Target sequence: MIGQTDNDLGLSEYQVTGMTCAHCVAAVTKEVGKLAGPENVSIALVPGGTSVLTVTGAPLDRAAVAAAIDEAGYELVAESR

Starting binder sequence: SSEELRELAARDHIRAAEQNPHLIEASARFIVRVRRLARERGNQRILDLADEFKRRFGGRVPFPN

Co-folded model of the target and the binder:
């Protein structure tokens, strides 16, 4: 398997603000998919609000995820804990 | 390309703001964010889209210069 997920070790959820549309979802999916593999990324879109990004597999560095979401033009909600 | 997706998303946000006034604020935040990236990276296409958004919707939400 080339460029594949390492393993399906878990599920991570991230909150992302500002998405409204399909290209918004595509942009975030592309950037986060570079880290996790595109098949391991899903988004529950809440237009104009806080959407939930779910990533399966090995835990990613939160700073890398934040950078990927920023690259797509959106913002990862800071986690209080 | 990532840049191309940001351009397409900017067009989507302009359309969303036109069709759904409740989304203007979220769209403005996206436009401001990608405008900053485009200024840093020299993407005139995104800068033009940001100017269009500001012209059409800037009076309806806070929109920094």

The target is a heavy-metal-associated domain-containing protein from Microbacteriaceae, possibly just one domain of it. Its binding site includes a loop bearing T20 and C21, the helix from A22 to K34, a loop bearing P47 and G48, and an acid-rich stretch from D70 to E75. The binder, a 65-residue minibinder, meets this surface with its first two helices.

All structures and outcomes here are computed, and none of these binders has been made or measured. Every substitution is in the binder, and each mutant is built from and compared with the best design so far.

## Mutant 1

Q: Is tighter or looser binding predicted after A26→T + V34→Q?

A: Looser. Binder A26 and V34 sit in helix 2 at the fringe of the interface, the first grazing target G18, T20 and G48, the second target G73. The mutant cannot be placed reliably on the target, so its contacts are unknown. Larger, more polar side chains may fit poorly beside these glycines, but neither substitution can be blamed individually. The starting design stays.

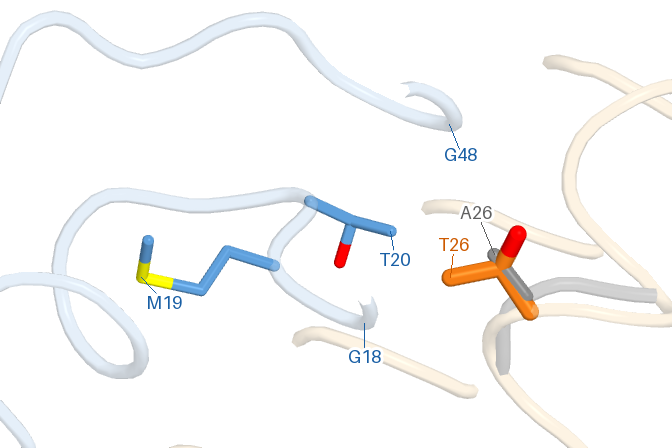
Binder A26→T is shown near target G18, M19, T20 and G48, with the old side chain gray, the new one orange and target residues blue. Throughout, dashed lines are the polar contacts of just the one model drawn; the text counts only contacts that most of the models share.

## Mutant 2

Q: What does L37→K do to predicted binding?

A: It greatly enhances it. The helix 2 leucine only brushes target D70 and E71, whereas lysine lies against both and forms a salt bridge with D70. Binder R6 also gains a salt bridge with target E31. A long, positively charged side chain probably suits this acidic patch better than a purely hydrophobic one. L37→K is carried forward.

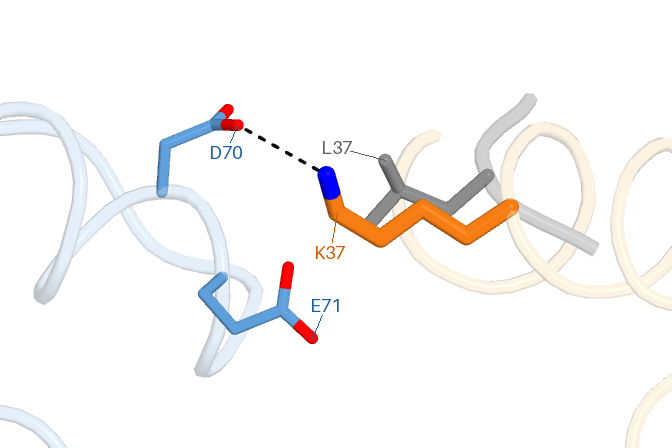
Binder L37→K is shown beside target D70 and E71.

## Mutant 3

Q: Say whether F30→L raises predicted binding.

A: It doesn't; it lowers it. Both side chains rest against target G73 and Y74 from helix 2, but in the mutant, neighbouring binder R33 loses its packing against target Y74. The broad aromatic ring may fill this spot and support the arginine better than a branched leucine does. Binder F30 stays.

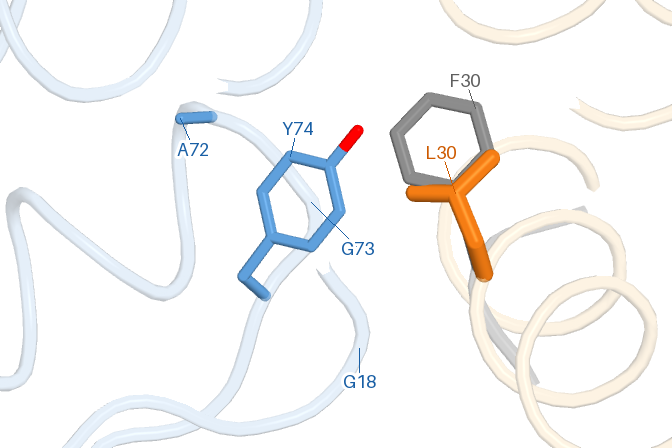
Binder F30→L is shown with target G18, A72, G73 and Y74.

## Mutant 4

Q: Could you tell me whether R6→K + F63→I improves affinity for the target?

A: Yes, predicted affinity improves. In helix 1, binder R6 forms salt bridges with target E31 and E71. Lysine keeps only the E71 bridge, while hydrogen bonding to that residue's backbone and touching target A72. Binder E3 ends up near the like charge of target E71, and binder position 63, in a loop, has no lasting target contact either way. These mixed changes do not clearly explain the gain or show which substitution supplies it. Both are carried forward.

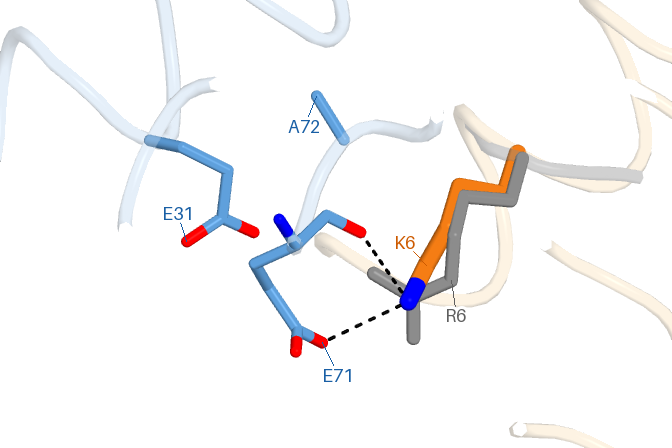
Binder R6→K is shown with target E31, E71 and A72.

## Mutant 5

Q: Is it true that A16→K + L23→F would leave binding unaffected?

A: No, binding is predicted to rise. Binder A16, in helix 1, hardly reaches target T20, whereas lysine lies against it and hydrogen bonds to its backbone. In helix 2, binder L23 touches target T20, and phenylalanine extends that contact to P47 and G48. Binder R33 also regains a salt bridge with target D70. Aromatic rings often pack well against proline, so fuller coverage of these loops may explain the gain, though the credit cannot be divided. Both substitutions are kept.

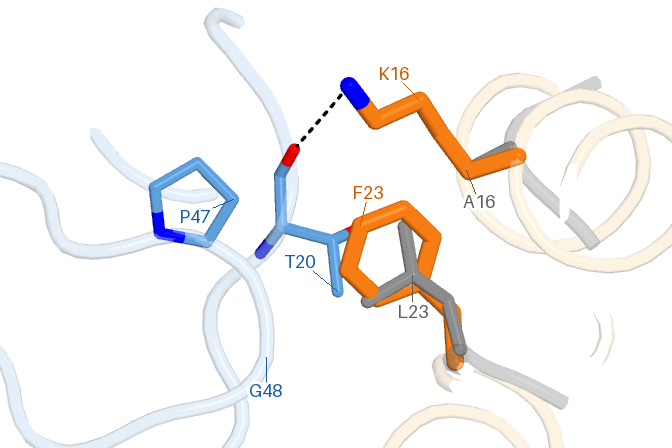
Binder A16→K + L23→F is shown with target T20, P47 and G48.

## Mutant 6

Q: Tighter or looser binding after L8→G + V34→T?

A: Much looser, by prediction. Binder L8, in helix 1, packs against target H23, which glycine scarcely reaches. Binder position 34 stays marginal, grazing target G73, while binder F23 loses its packing against target T20. Glycine both removes a side chain and tends to destabilize helices, making it a plausible cause, although the threonine may contribute. Neither is kept.

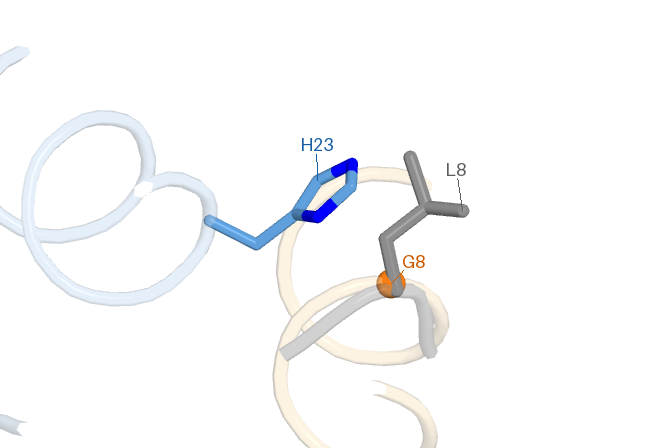
Binder L8→G is shown beside target H23.

## Mutant 7

Q: Explain what R33→F does to binding.

A: It severely impairs predicted binding. From helix 2, binder R33 forms salt bridges with target D70 and E75 and lies across G73 and Y74. The mutant has no dependable bound structure. Phenylalanine offers bulk but no charge, so losing the pairing with both acids is a likely reason. Binder R33 stays.

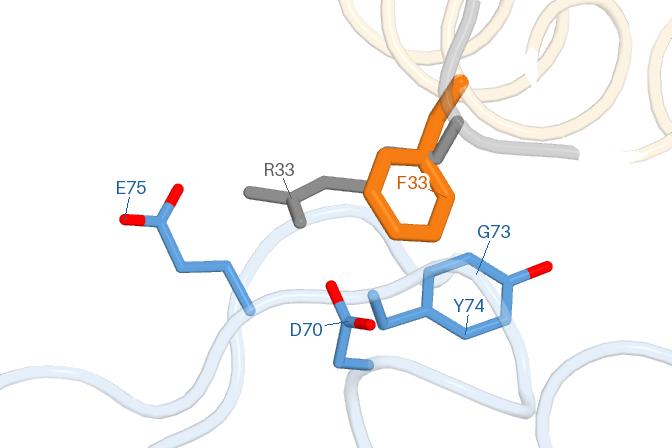
Binder R33→F is shown with target D70, G73, Y74 and E75.

## Mutant 8

Q: Say whether D12→A + H13→L raises binding.

A: It doesn't; predicted binding falls sharply. In helix 1, binder D12 touches target C21 and H23, hydrogen bonding to both the backbone and side chain of H23. Binder H13 hydrogen bonds to target T20 and Y74 and packs against T20 and C24. How the mutant would sit is uncertain, but neither new side chain can make hydrogen bonds, which suggests that at least one of these polar residues matters greatly. Both originals stay.

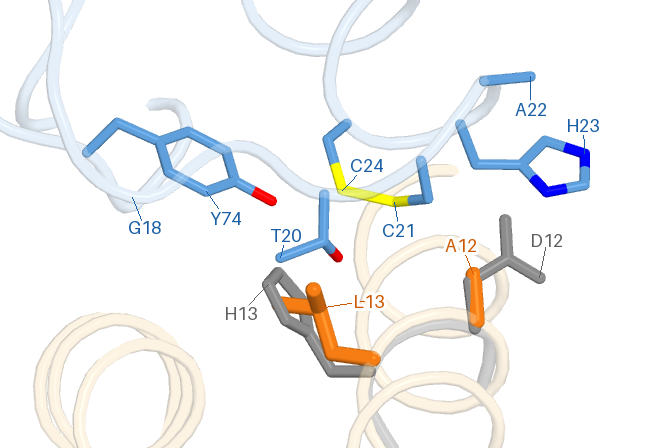
Binder D12→A + H13→L is laid onto the earlier design's pose, near target residues including T20, C21, H23, C24 and Y74.

## Mutant 9

Q: Does A9→L + R41→L improve this binder's affinity?

A: No, predicted affinity drops steeply. Binder A9, in helix 1, sits against target H23, and binder R41, in helix 2, forms a salt bridge with target E71. No trustworthy complex emerges for the mutant. Leucine may be too bulky at position 9 and cannot supply the charge at 41, so either or both could be responsible. Neither is kept.

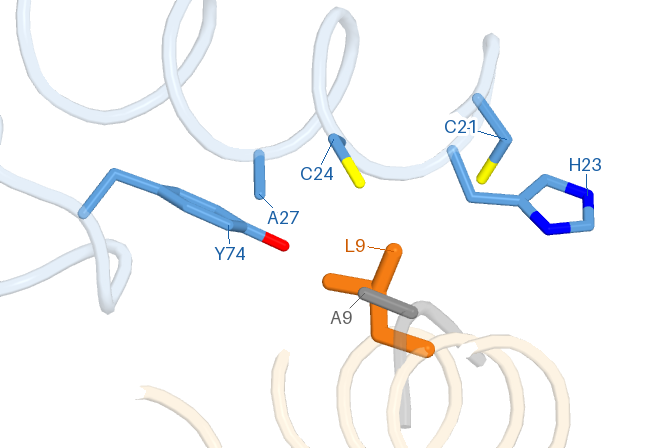
Binder A9→L is shown with target C21, H23, C24, A27 and Y74.

## Mutant 10

Q: Is it true that R39→M + R56→K would leave binding unaffected?

A: No, binding is expected to drop. Binder positions 39, in helix 2, and 56, in helix 3, make no persistent target contact before or after, so the contacts do not explain the loss. Both arginines stay.

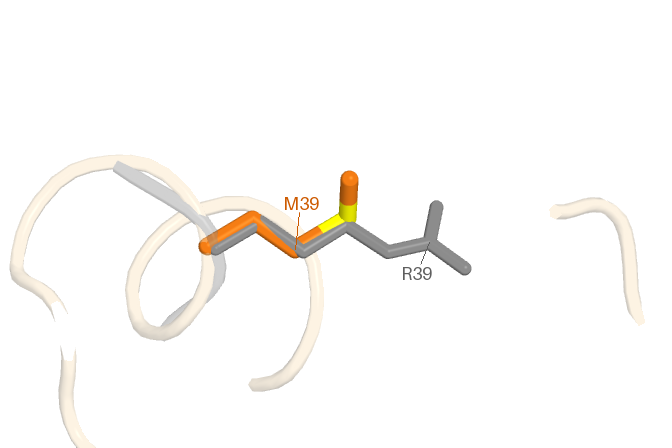
Binder R39→M is shown, with no target residue close enough to draw.

## Mutant 11

Q: Is binding tighter or looser after R41→E?

A: Modelled binding is far looser. The salt bridge between binder R41 and target E71 gives way to two negative charges close together. Because this substitution comes alone, it is good evidence that the position matters, most likely because attraction turns into repulsion. Binder R41 stays.

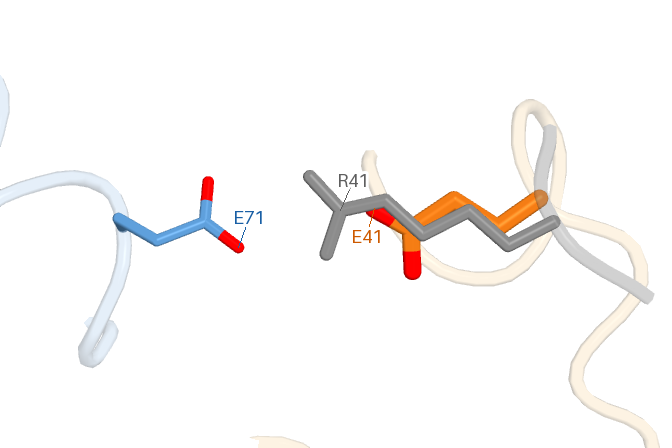
Binder R41→E is shown beside target E71.

## Mutant 12

Q: Explain what D12→N + V34→Y does to binding.

A: It greatly weakens predicted binding. The mutant's placement is too uncertain to give contacts. Asparagine resembles binder D12 in size but lacks its charge, and may be a poorer hydrogen-bond partner for target H23. Tyrosine may crowd the spot where binder V34 just skims target A72 and G73. The two effects cannot be separated, and neither substitution is kept.

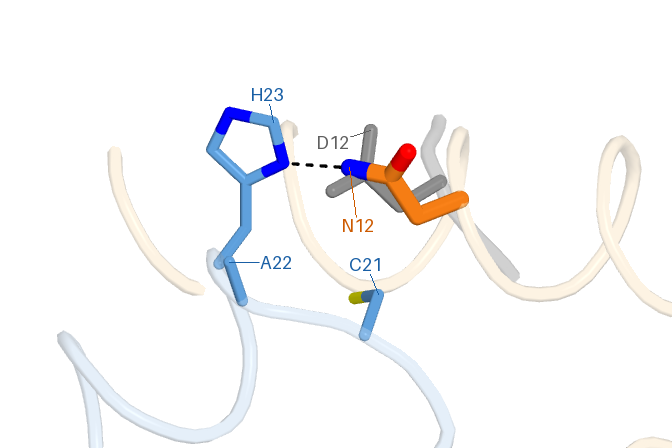
Binder D12→N is shown with target C21, A22 and H23.

## Mutant 13

Q: Say whether L5→D + F23→L raises predicted binding.

A: It doesn't; it lowers it greatly. Binder L5, in helix 1, covers target A26, A27 and K30. Aspartate forms a salt bridge with that lysine but loses both alanines. Returning binder position 23 to leucine keeps target T20 and P47 but gives up G48. Binder S2 also loses its hydrogen bond to target K34, and binder K16 trades its hold on target T20 for contact with C21. The new salt bridge apparently cannot repay these losses, and both substitutions are dropped.

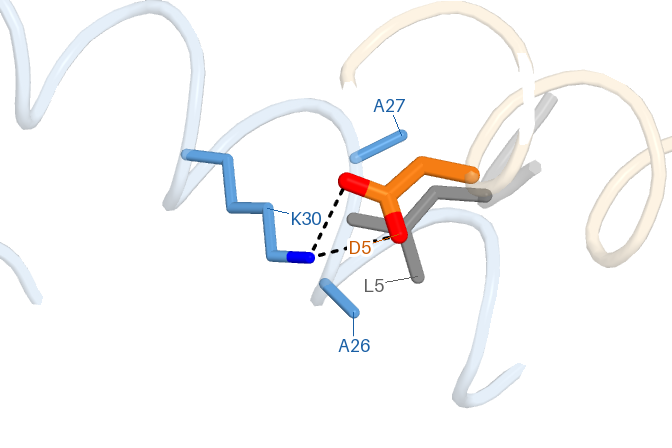
Binder L5→D is shown with target A26, A27 and K30.

## Mutant 14

Q: Can you tell whether L5→D + K37→R improves affinity?

A: It does not; computed affinity drops a long way. Binder D5 pairs with target K30 and touches A27, but packing against target A26 is lost, as is the hydrogen bond from binder S2 to target K34. Arginine at binder position 37 bridges both target D70 and E71, yet lacks lysine's hydrogen bond to the D70 backbone. Extra salt bridges evidently do not guarantee a better design. Neither substitution is kept.

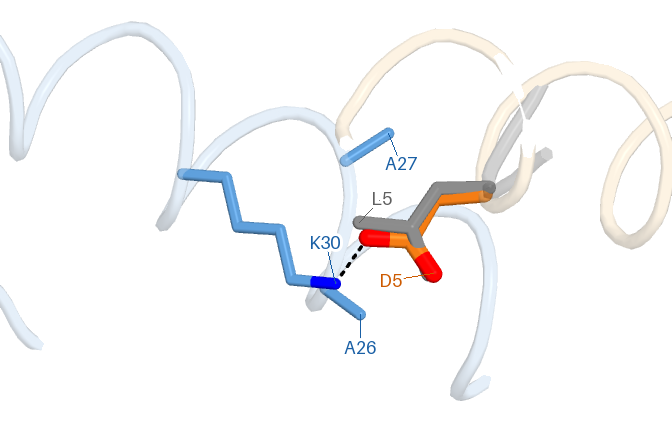
Binder L5→D is drawn beside target A26, A27 and K30.

## Mutant 15

Q: Would L5→D + K16→E leave binding to the target unaffected?

A: No, predicted binding would fall sharply. Binder D5 again bridges to target K30 while losing target A26, and binder S2 again loses its bond to target K34. Glutamate at binder position 16 only grazes target T20 and C21, giving up lysine's packing and backbone hydrogen bond. All three mutants containing L5→D fare much worse, which suggests a need for hydrophobic packing there, although that substitution is never tested alone. The best design so far stands.

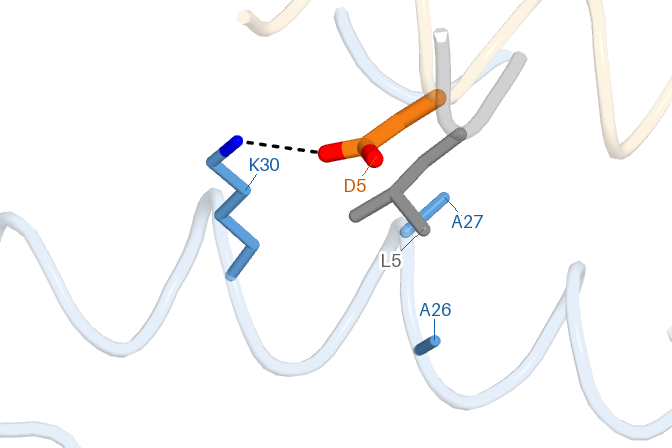
Binder L5→D appears with target A26, A27 and K30.

## Mutant 16

Q: Tighter or looser predicted binding after L8→I?

A: Looser. Both side chains pack against target H23, so the contacts offer no clear explanation. Isoleucine branches closer to the backbone and may suit the helix, or the histidine's surface, less well than leucine. Binder L8 stays.

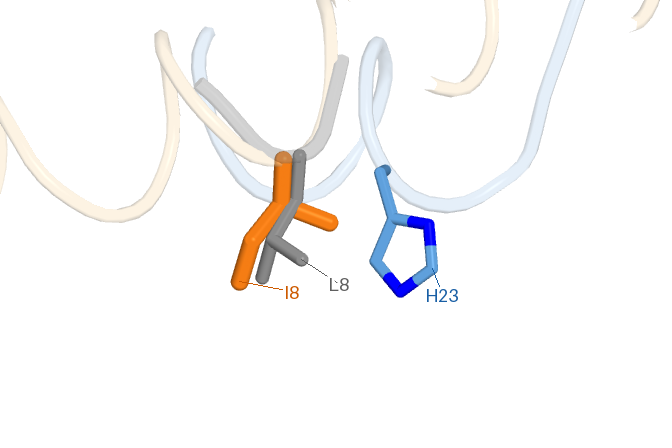
Binder L8→I is shown beside target H23.

## What the target wants

The best design overall is mutant 5, which carries R6→K + A16→K + L23→F + L37→K + F63→I. It is predicted to bind far better than the starting design, and its interface is modelled with confidence.

Final binder sequence: SSEELKELAARDHIRKAEQNPHFIEASARFIVRVRRKARERGNQRILDLADEFKRRFGGRVPIPN

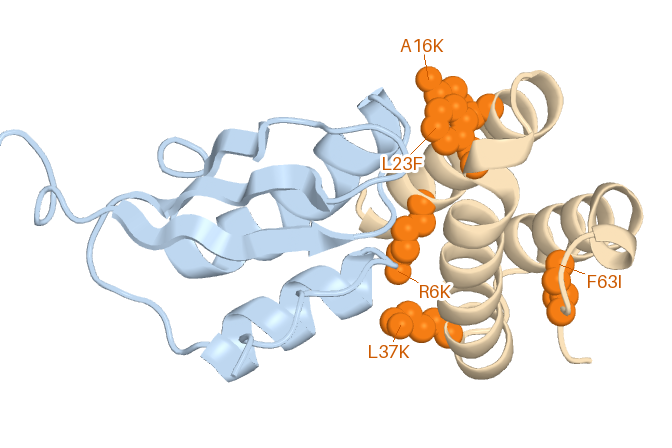
The whole final complex is shown with the target pale blue, the binder pale orange and side chains that differ from the start as orange spheres.

The predictions most clearly favor positive charge facing target D70, E71 and E75. Binder R33, K37 and R41 supply it, each supported by a single-substitution mutant, and binder K6 joins them from helix 1. Beside these charges, binder F30 is preferred to leucine against target G73 and Y74.

Along the target's helix, the predictions favor leucine at binder position 8, against target H23. Paired substitutions give less direct support for a hydrophobic L5, a small A9 and the hydrogen-bonding D12 and H13 on the binder. The same caution applies to binder K16 and F23, which together cover target T20, P47 and G48.

The predictions argue against making binder position 41 acidic, trading the charge at 33 for an aromatic ring, or giving up packing at 5 for a salt bridge. Every mutant that changes binder position 12 or 34 also fares worse, though always with a second substitution. Even a conservative swap, or a change away from the interface, can cost predicted binding.